# Refining a minibinder against IgE-binding protein

The target is IgE-binding protein from Eurotiales.

Target sequence: MKVSAILSFASLAAALPSLRTSSTNSNAPFVVTAARSGSPIHYLPLTASGGHFWLGSKSQTYCPSSVGSSCHQQNDTIIHGGNFLDVIVPGGQEIYVDGTGALSFTQPHSAYMPGSVTGQFKYSPSQSIGTWTFSGQGASGFMACPVPQGPSSSSATPSATASPSATATPSSAARPQWQVYAALQNATVPSGKVSDCLGFVALAVPANVTSNQLAWEYI

Starting binder sequence: MLKYIIKPNGRKEYSTKLKLKGKEVEIKIYKHKDLLAALILYNGKSYYMIKNKNEKTPKMHDASDPPYEEIPYEKVKGLYDVAWEVMKQVE

In silico complex, binder last:
């Protein structure tokens, strides 16, 4: 009792901190929401589609017919392990930053990541909402870059009988698609100007999913 | 007998490499609930091989583009047979 009382104070205190850290798992699945107050991207969800990431678009997923009920049409883009999409498909899908600076993900059958950086992603959980960060290539985090709409979308109505449906609604032209990049001065972004991009903080919200709620793969 | 690793999410990934017609076949196999699934890389192409527990044999799919069309056995029978023999070791 007496010897354990002296060293046990230090040992018991050290053991108790490990119990407090057991409630936080850096491999736990999460989703991402953009934070930039007063901007059009504030609270838009991060979504995986077409090999890239977007704010406010729908995730694209696929479940082969032969898999049956073992996979879901997942509307959320779920991340785990710092830089992996949370999927069933053999081989998995890894998130990386490509040679243009675009936030990208692999096809499950390929490790091809041209000009890629896969390290330097970090999920920092907290009691409620954590963060997801990227610091590779000297990036200052993430940015959302507008994808220009083509001017030909307004080219209707040379015909005398054409309905006034060619009168463009400004709301459709004023709603750009936001593609996510690492915040790099030398990124090759869709508008050609990095200054058109909006930096944001990636808020990491815990995802309470079961294995039966996972996608087969993001496409 | 197949070697496996534990992925970050705790899943076992069984893998092997072998030869078919002088070219490498790489196979990665996962079990998930009632599903046995493999990713197969061969001759510059990718395939899924998928078997549910209640089925006797797996089905092979193209893994290039969705919807990952099922490939008839007669078009891939050599690859199918080799891959199925490997998958049986995990089943």
């Amino acid at each position: 009792m007496k010897v354990s009382a002296i060293l046990s104070f230090a040992s018991l205190a050290a053991a108790l901190p490990s119990l407090r850290t057991s409630s936080t798992n850096s491999n736990a699945p999460f989703v991402v929401t953009a934070a930039r107050s007063g901007s059009p991207i504030h609270y838009l969800p991060l979504t995986a589609s077409g090999g890239h990431f977007w704010l406010g678009s729908k995730s694209q997923t696929y479940c082969p017919s032969s898999v049956g009920s073992s996979c879901h049409q997942q509307n959320d883009t779920i991340i785990h392990g710092g830089n992996f999409l949370d999927v069933i498909v053999p081989g998995g899908q890894e998130i990386y930053v490509d040679g243009t600076g675009a936030l990208s993900f692999t096809q499950p059958h390929s490790a091809y990541m041209p000009g890629s950086v896969t390290g330097q992603f970090k999920y920092s959980p907290s009691q409620s909402i954590g963060t997801w960060t990227f610091s590779g290539q000297g990036a200052s985090g993430f940015m959302a870059c507008p994808v220009p709409q083509g001017p030909s979308s307004s080219s209707a109505t040379p015909s005398a009988t054409a309905s006034p449906s060619a009168t463009a609604t400004p709301s459709s032209a004023a709603r750009p698609q936001w593609q996510v990049y690492a915040a790099l001065q030398n990124a090759t972004v869709p508008s050609g100007k990095v200054s058109d991009c909006l930096g944001f903080v990636a808020l990491a919200v815990p995802a309470n999913v079961t294995s039966n709620q996972l996608a087969w793969e993001y496409i | 007998m197949l070697k496996y690793i534990i992925k970050p999410n705790g899943r076992k990934e069984y893998s092997t490499k072998l030869k078919l017609k002088g070219k490498e076949v790489e196979i990665k196999i996962y079990k998930h609930k009632d599903l046995l699934a493999a990713l197969i890389l061969y001759n510059g192409k990718s395939y899924y091989m998928i078997k549910n527990k209640n089925e006797k044999t797996p089905k092979m799919h193209d893994a290039s583009d969705p919807p990952y069309e099922e490939i008839p056995y007669e078009k891939v029978k050599g690859l199918y047979d080799v891959a199925w023999e490997v998958m049986k070791q995990v089943e």

All structures and outcomes described here come from computation, and none has been measured by experiment.

## The surface around target Ser66 and Trp216

The first variant carries H61F. In the starting design, binder His61, on strand 6, rests against target Ser66 and hydrogen bonds to it. The binder bearing this swap is predicted to outperform the start, and it becomes the current lead, on which variants are built until one does better. Phe61 keeps the contact without the hydrogen bond, suggesting that a nonpolar side chain suits this position.

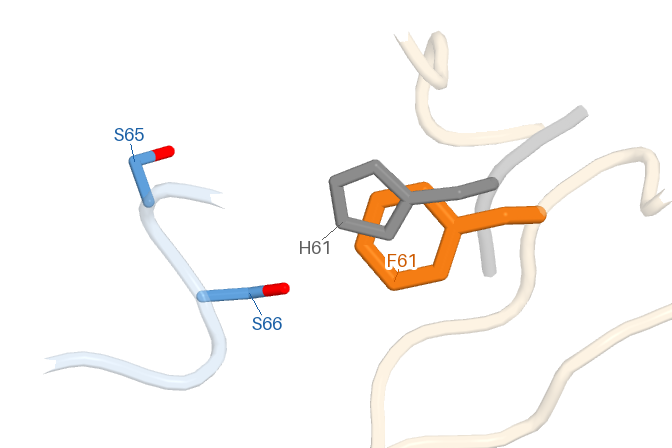
H61F beside target Ser65 and Ser66, with the old side chain gray, the new one orange and target residues blue. Throughout, dashed lines are the polar contacts of just the one model drawn; the text follows the consensus of the predictions, so the two can differ.

L35I/A63E/S64T alters binder Leu35, which lies on strand 4 against target Val67 and Trp216, and two loop residues: Ala63, whose backbone bonds to target His109, and Ser64, which grazes it. Predicted binding stays about level, so the swaps are set aside. Ile35 retains both hydrophobic partners and adds target Ser70, while Glu63 touches His109 without the bond and Thr64 makes no lasting contact. Isoleucine seems a reasonable substitute for leucine.

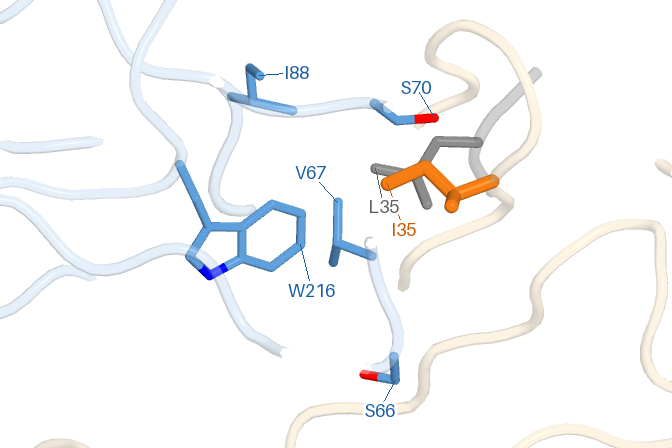
L35I among target Val67, Ser70, Ile88 and Trp216.

Y68F removes the hydroxyl from binder Tyr68, a loop residue that nestles against target Tyr62, Pro64 and Trp216 and hydrogen bonds to Trp216 and Glu217. The modelled complex is about as tight as that of the current lead, which stays. Phe68 loses the hydrogen bonds but keeps the packing, so the ring probably matters more than the hydroxyl.

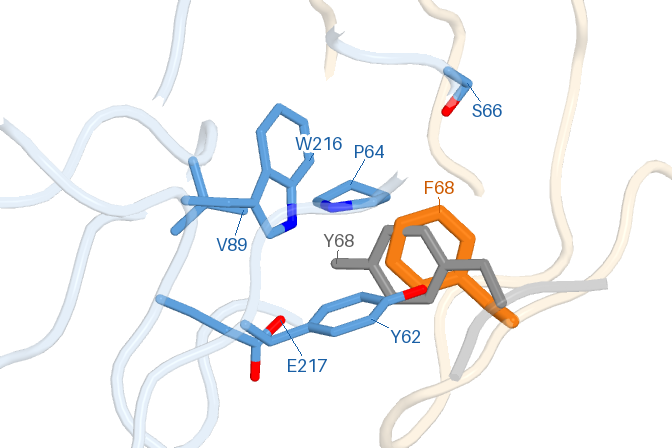
Y68F with target Tyr62, Pro64, Trp216 and Glu217.

L35H/S64Q replaces the binder's leucine beside target Val67 and Trp216 and its serine at the edge of target His109. This binder is predicted to fall far short of the current lead. Gln64 remains peripheral, and His35 only brushes its neighbors. A polar ring is probably a poor match for this hydrophobic patch, although the swaps are not tested separately.

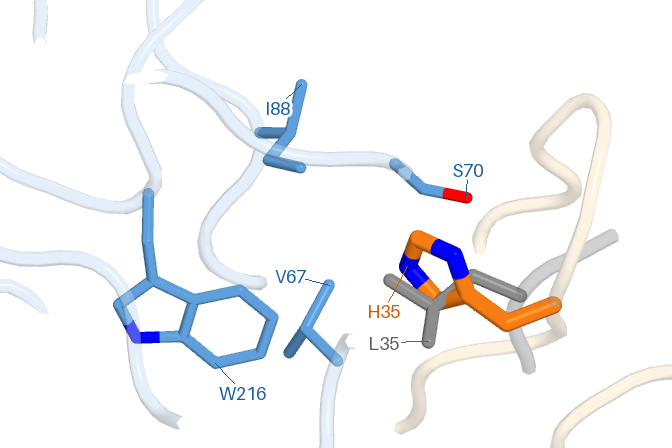
L35H near target Val67, Ser70, Ile88 and Trp216.

Y30Q/P67S changes binder Tyr30, on strand 3 against target Pro90, and binder Pro67, in a loop against target Tyr62. Computed binding drops. Gln30 merely grazes target Ile88, Ser67 finds no stable partner, and the binder shifts. Each swap removes a pairing of proline with an aromatic ring, and either loss could be responsible.

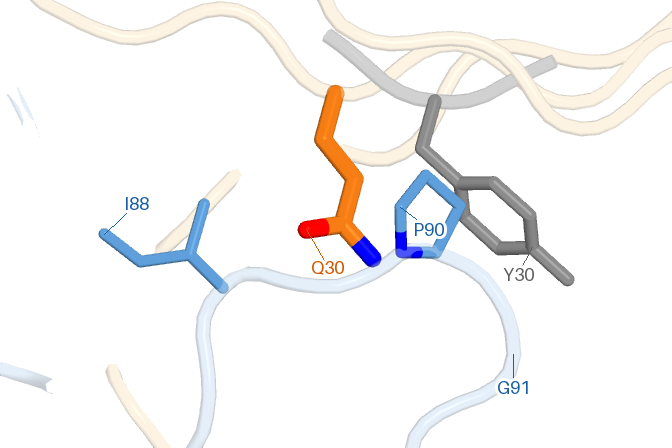
Y30Q near target Ile88, Pro90 and Gly91.

F61V shrinks the binder side chain that leans on target Ser66. The variant is expected to bind about as tightly as the current lead, and Phe61 is retained. Valine hardly reaches Ser66, and the binder settles into a different pose. A large ring thus appears dispensable, and the earlier gain may owe more to replacing histidine with something nonpolar.

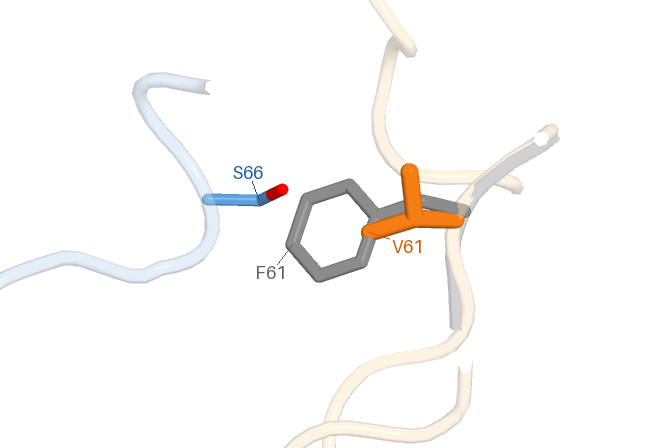
F61V beside target Ser66, with the old binder laid onto the new pose.

A38W/N52W enlarges binder Ala38, which scarcely meets target Pro90, and binder Asn52, on strand 5, which hydrogen bonds to the backbone of target Ser66. In the model, this binder performs far worse than the current lead. Trp38 adds no contact, while Trp52 bonds to the backbone of target Val67 and presses against Val67 and Ser70. The pose shifts and binder Arg11 loses its bonds to the backbone of target Ile88 and Val89, perhaps to accommodate the added bulk.

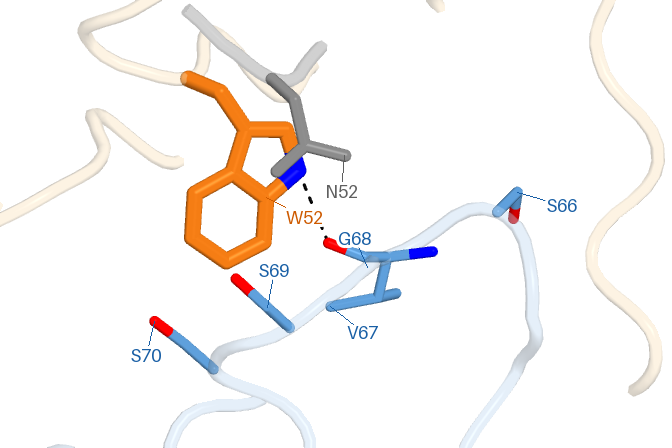
N52W along the target stretch from Ser66 to Ser70.

## Target His109, Tyr62 and the surrounding contacts

L39H/P66I changes binder Leu39, on strand 4 against target His109, and binder Pro66, a loop residue touching target Tyr62, Glu217 and Ile219. Predicted binding rises, and both swaps join H61F in the current lead. His39 still meets His109, while Ile66 keeps Tyr62 and Ile219 but leaves Glu217. Isoleucine may fit those largely nonpolar partners better, but neither swap can be credited alone.

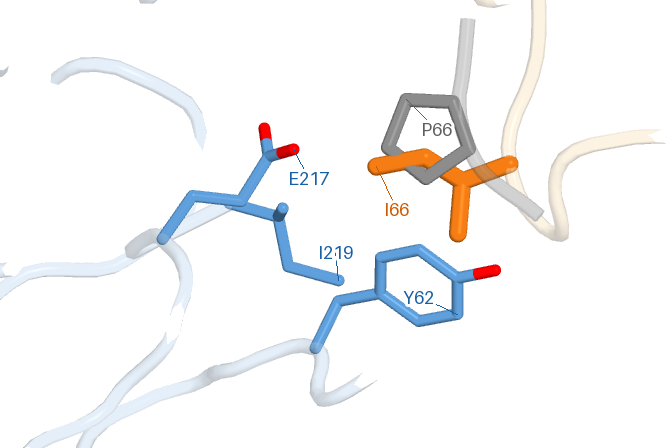
P66I with target Tyr62, Glu217 and Ile219.

E13Q neutralizes binder Glu13, a strand 2 residue with no persistent target contact. The modelled complex is less tight than that of the current lead. Gln13 makes no lasting contact either, so the contacts do not explain the decline.

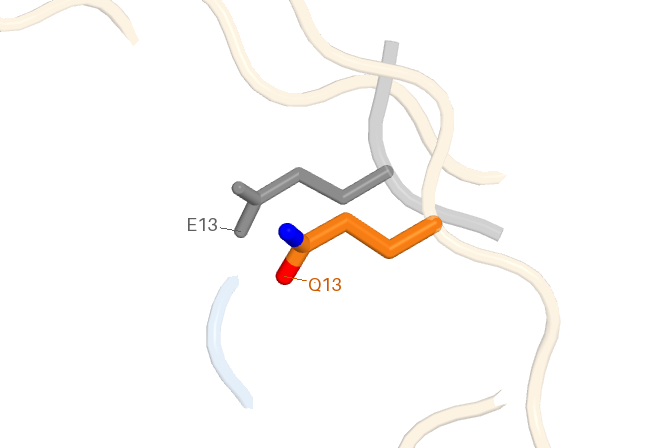
E13Q, with no target residue close enough to be drawn.

N52Q/P67N/Y68V alters binder Asn52, bonded to target Ser66, together with binder Pro67 and Tyr68, which both lie against target Tyr62. This binder is predicted to underperform the current lead by a wide margin. Gln52 bonds to the backbone of target Ser66 and Val67, but Asn67 only skims Tyr62 and Val68 loses steady contact altogether. The missing aromatic packing is a likely contributor.

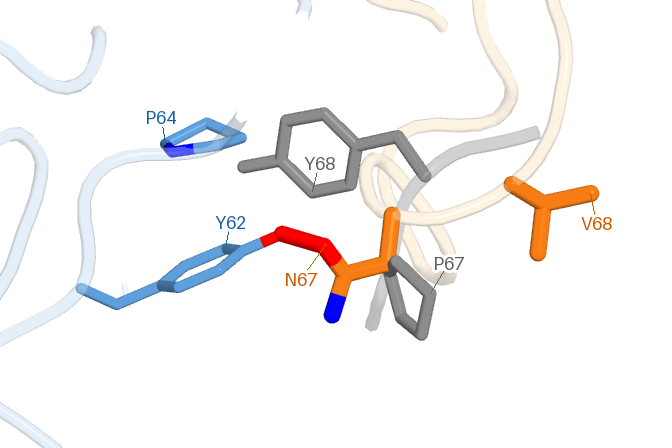
Y68V and P67N near target Tyr62 and Pro64, with the old binder laid onto the new pose.

L35M/I66L makes conservative swaps at binder Leu35, now touching target Val67, Ser70 and Trp216, and binder Ile66, beside target Tyr62 and Ile219. Computed binding drops sharply. Both new residues keep those partners, and Met35 also reaches target Ile88, on which binder Arg11 loses its hold. The longer methionine may displace the arginine, though an effect of Leu66 cannot be excluded.

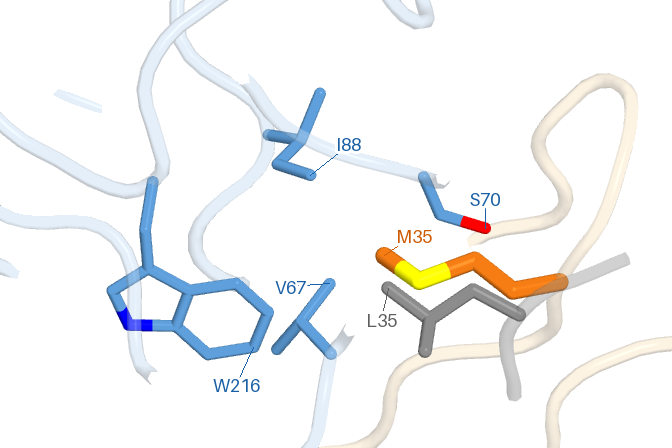
L35M among target Val67, Ser70, Ile88 and Trp216.

H39N shortens the binder residue lying against target His109. The variant is expected to bind less tightly than the current lead. Asn39 makes only glancing contact with target Pro90 and His109, suggesting that this position needs enough bulk to span the gap.

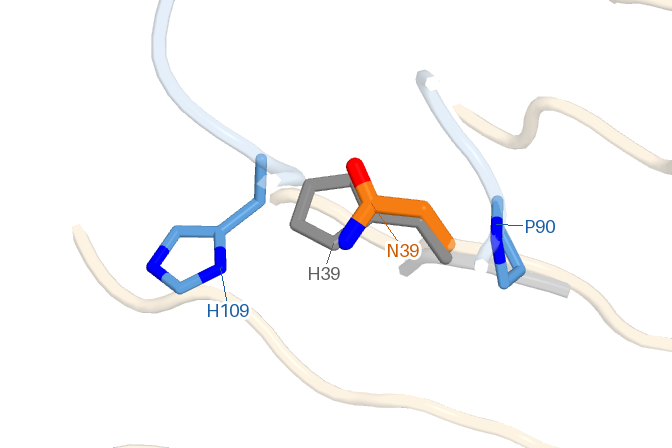
H39N near target Pro90 and His109.

L35S/H39Y trims binder Leu35, which covers target Val67, Ser70 and Trp216, and enlarges binder His39, next to target His109. The binder bearing these swaps is predicted to underperform the current lead. Tyr39 spreads across target Val89, Pro90, Pro108 and His109, but Ser35 holds nothing steadily and the pose shifts. The wider contact may fail to repay the loss of leucine, or tyrosine may itself be too large.

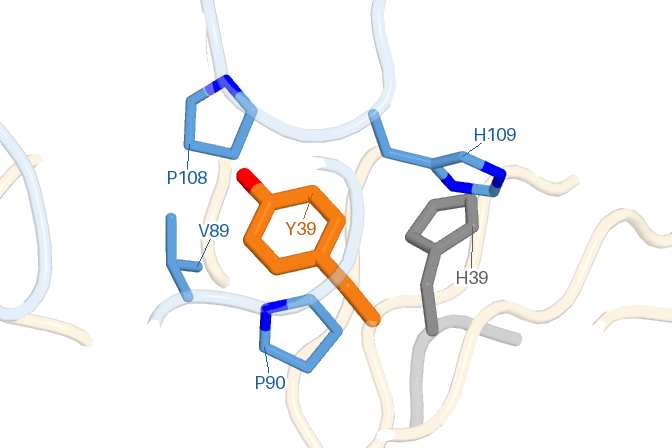
H39Y with target Val89, Pro90, Pro108 and His109.

Y68D puts a short, charged side chain in place of the binder ring that sits against target Tyr62, Pro64 and Trp216. Predicted binding drops. Asp68 retains only a faint contact with Tyr62, and its charge may be unwelcome near target Glu217. Set beside the level result for Y68F, this supports a need for an aromatic ring.

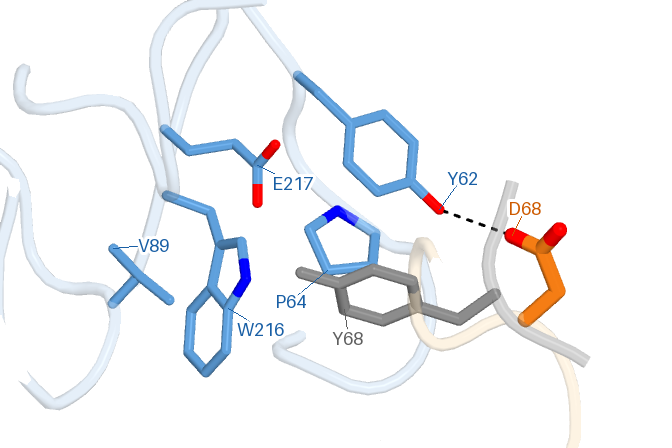
Y68D with target Tyr62, Pro64, Trp216 and Glu217.

N52F replaces the binder amide that bonds to the backbone of target Ser66. The modelled complex is much less tight than that of the current lead. Phe52 lies against target Ser66 and Val67 without that bond, and binder Arg11 again lets go of target Ile88 and Val89. Since tryptophan and glutamine formed backbone bonds here in variants that also fared badly, the position probably favors compactness as well as hydrogen bonding.

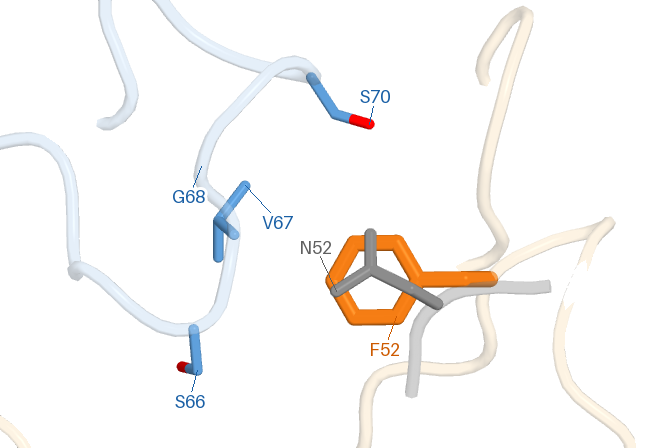
N52F beside target Ser66, Val67, Gly68 and Ser70.

## The strands facing target Ile88 and Pro90

E13Q/Y30V/H39L changes binder Glu13, which has no stable partner, binder Tyr30, which touches target Pro90 and bonds to the Gly91 backbone, and binder His39, beside target His109. This binder is predicted to outperform the current lead and takes its place. Val30 keeps the Pro90 contact, Leu39 meets both Pro90 and His109, and Gln13 takes over the bond to Gly91. Binder Pro8 and Asn9 also gain contacts with target His80.

E13Q was unfavorable alone, so the smaller residue at position 30 may open a path for the glutamine. The share of each swap in the gain remains unknown.

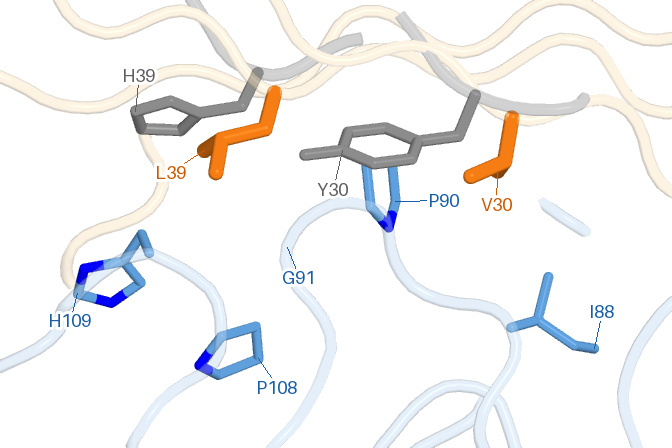
H39L and Y30V with target Ile88, Pro90, Gly91, Pro108 and His109.

H32R/L35T/L39F alters binder His32, on strand 3, which touches target Ile88 and bonds to the backbone of target Ser70 and Ser211. It also replaces binder Leu35, against target Val67, Ser70 and Trp216, and binder Leu39, against target Pro90 and His109. Computed binding falls steeply, and the current lead stands. Phe39 adds target Val89 and Pro108, but Arg32 keeps only Ile88 and Thr35 has no lasting contact. The losses at positions 32 and 35 plausibly outweigh anything the ring adds.

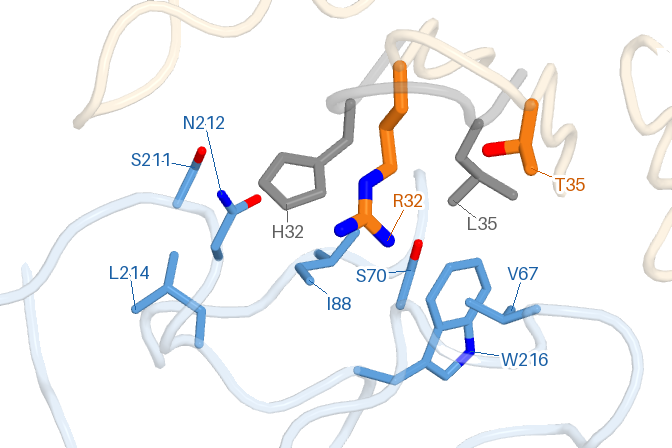
H32R and L35T near target Val67, Ser70, Ile88, Ser211 and Trp216.

## The whole interface

The best design carries E13Q/Y30V/H61F/P66I, with position 39 back at its original leucine. It is predicted to bind far better than the start, and its interface is modelled with confidence.

Final binder sequence: MLKYIIKPNGRKQYSTKLKLKGKEVEIKIVKHKDLLAALILYNGKSYYMIKNKNEKTPKMFDASDIPYEEIPYEKVKGLYDVAWEVMKQVE

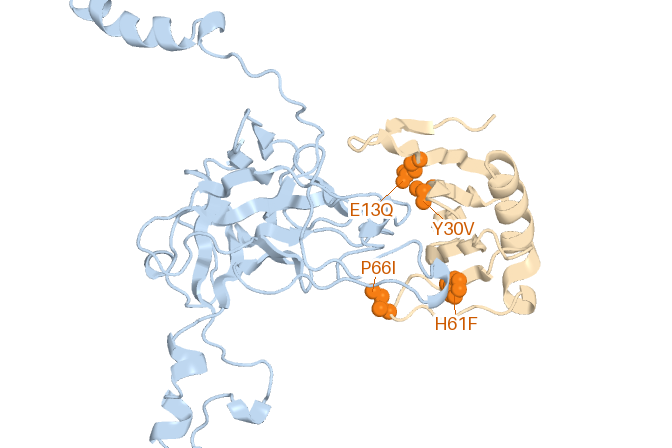
The final complex, with the target pale blue, the binder pale orange and side chains that differ from the start as orange spheres.

The predictions favor a binder that covers the target's nonpolar patches with closely fitting side chains. Binder position 68 calls for tyrosine or phenylalanine against target Tyr62, Pro64 and Trp216, and position 35 appears to need leucine or isoleucine against target Val67 and Trp216. Leucine or histidine at position 39 reaches target His109, and a nonpolar residue serves at position 61. Binder Ile66 beside target Tyr62 and Ile219, and binder Val30 with Gln13 at target Pro90 and Gly91, are supported only in combination with other swaps.

Around this packing, the models favor keeping binder Asn52 bonded to the backbone of target Ser66, and probably binder His32 bonded to target Ser70 and Ser211. They argue against bulky rings at position 52, asparagine at 39 and loss of the ring at 68. Polar residues and methionine at position 35 also look best avoided, though each was tried only alongside other swaps.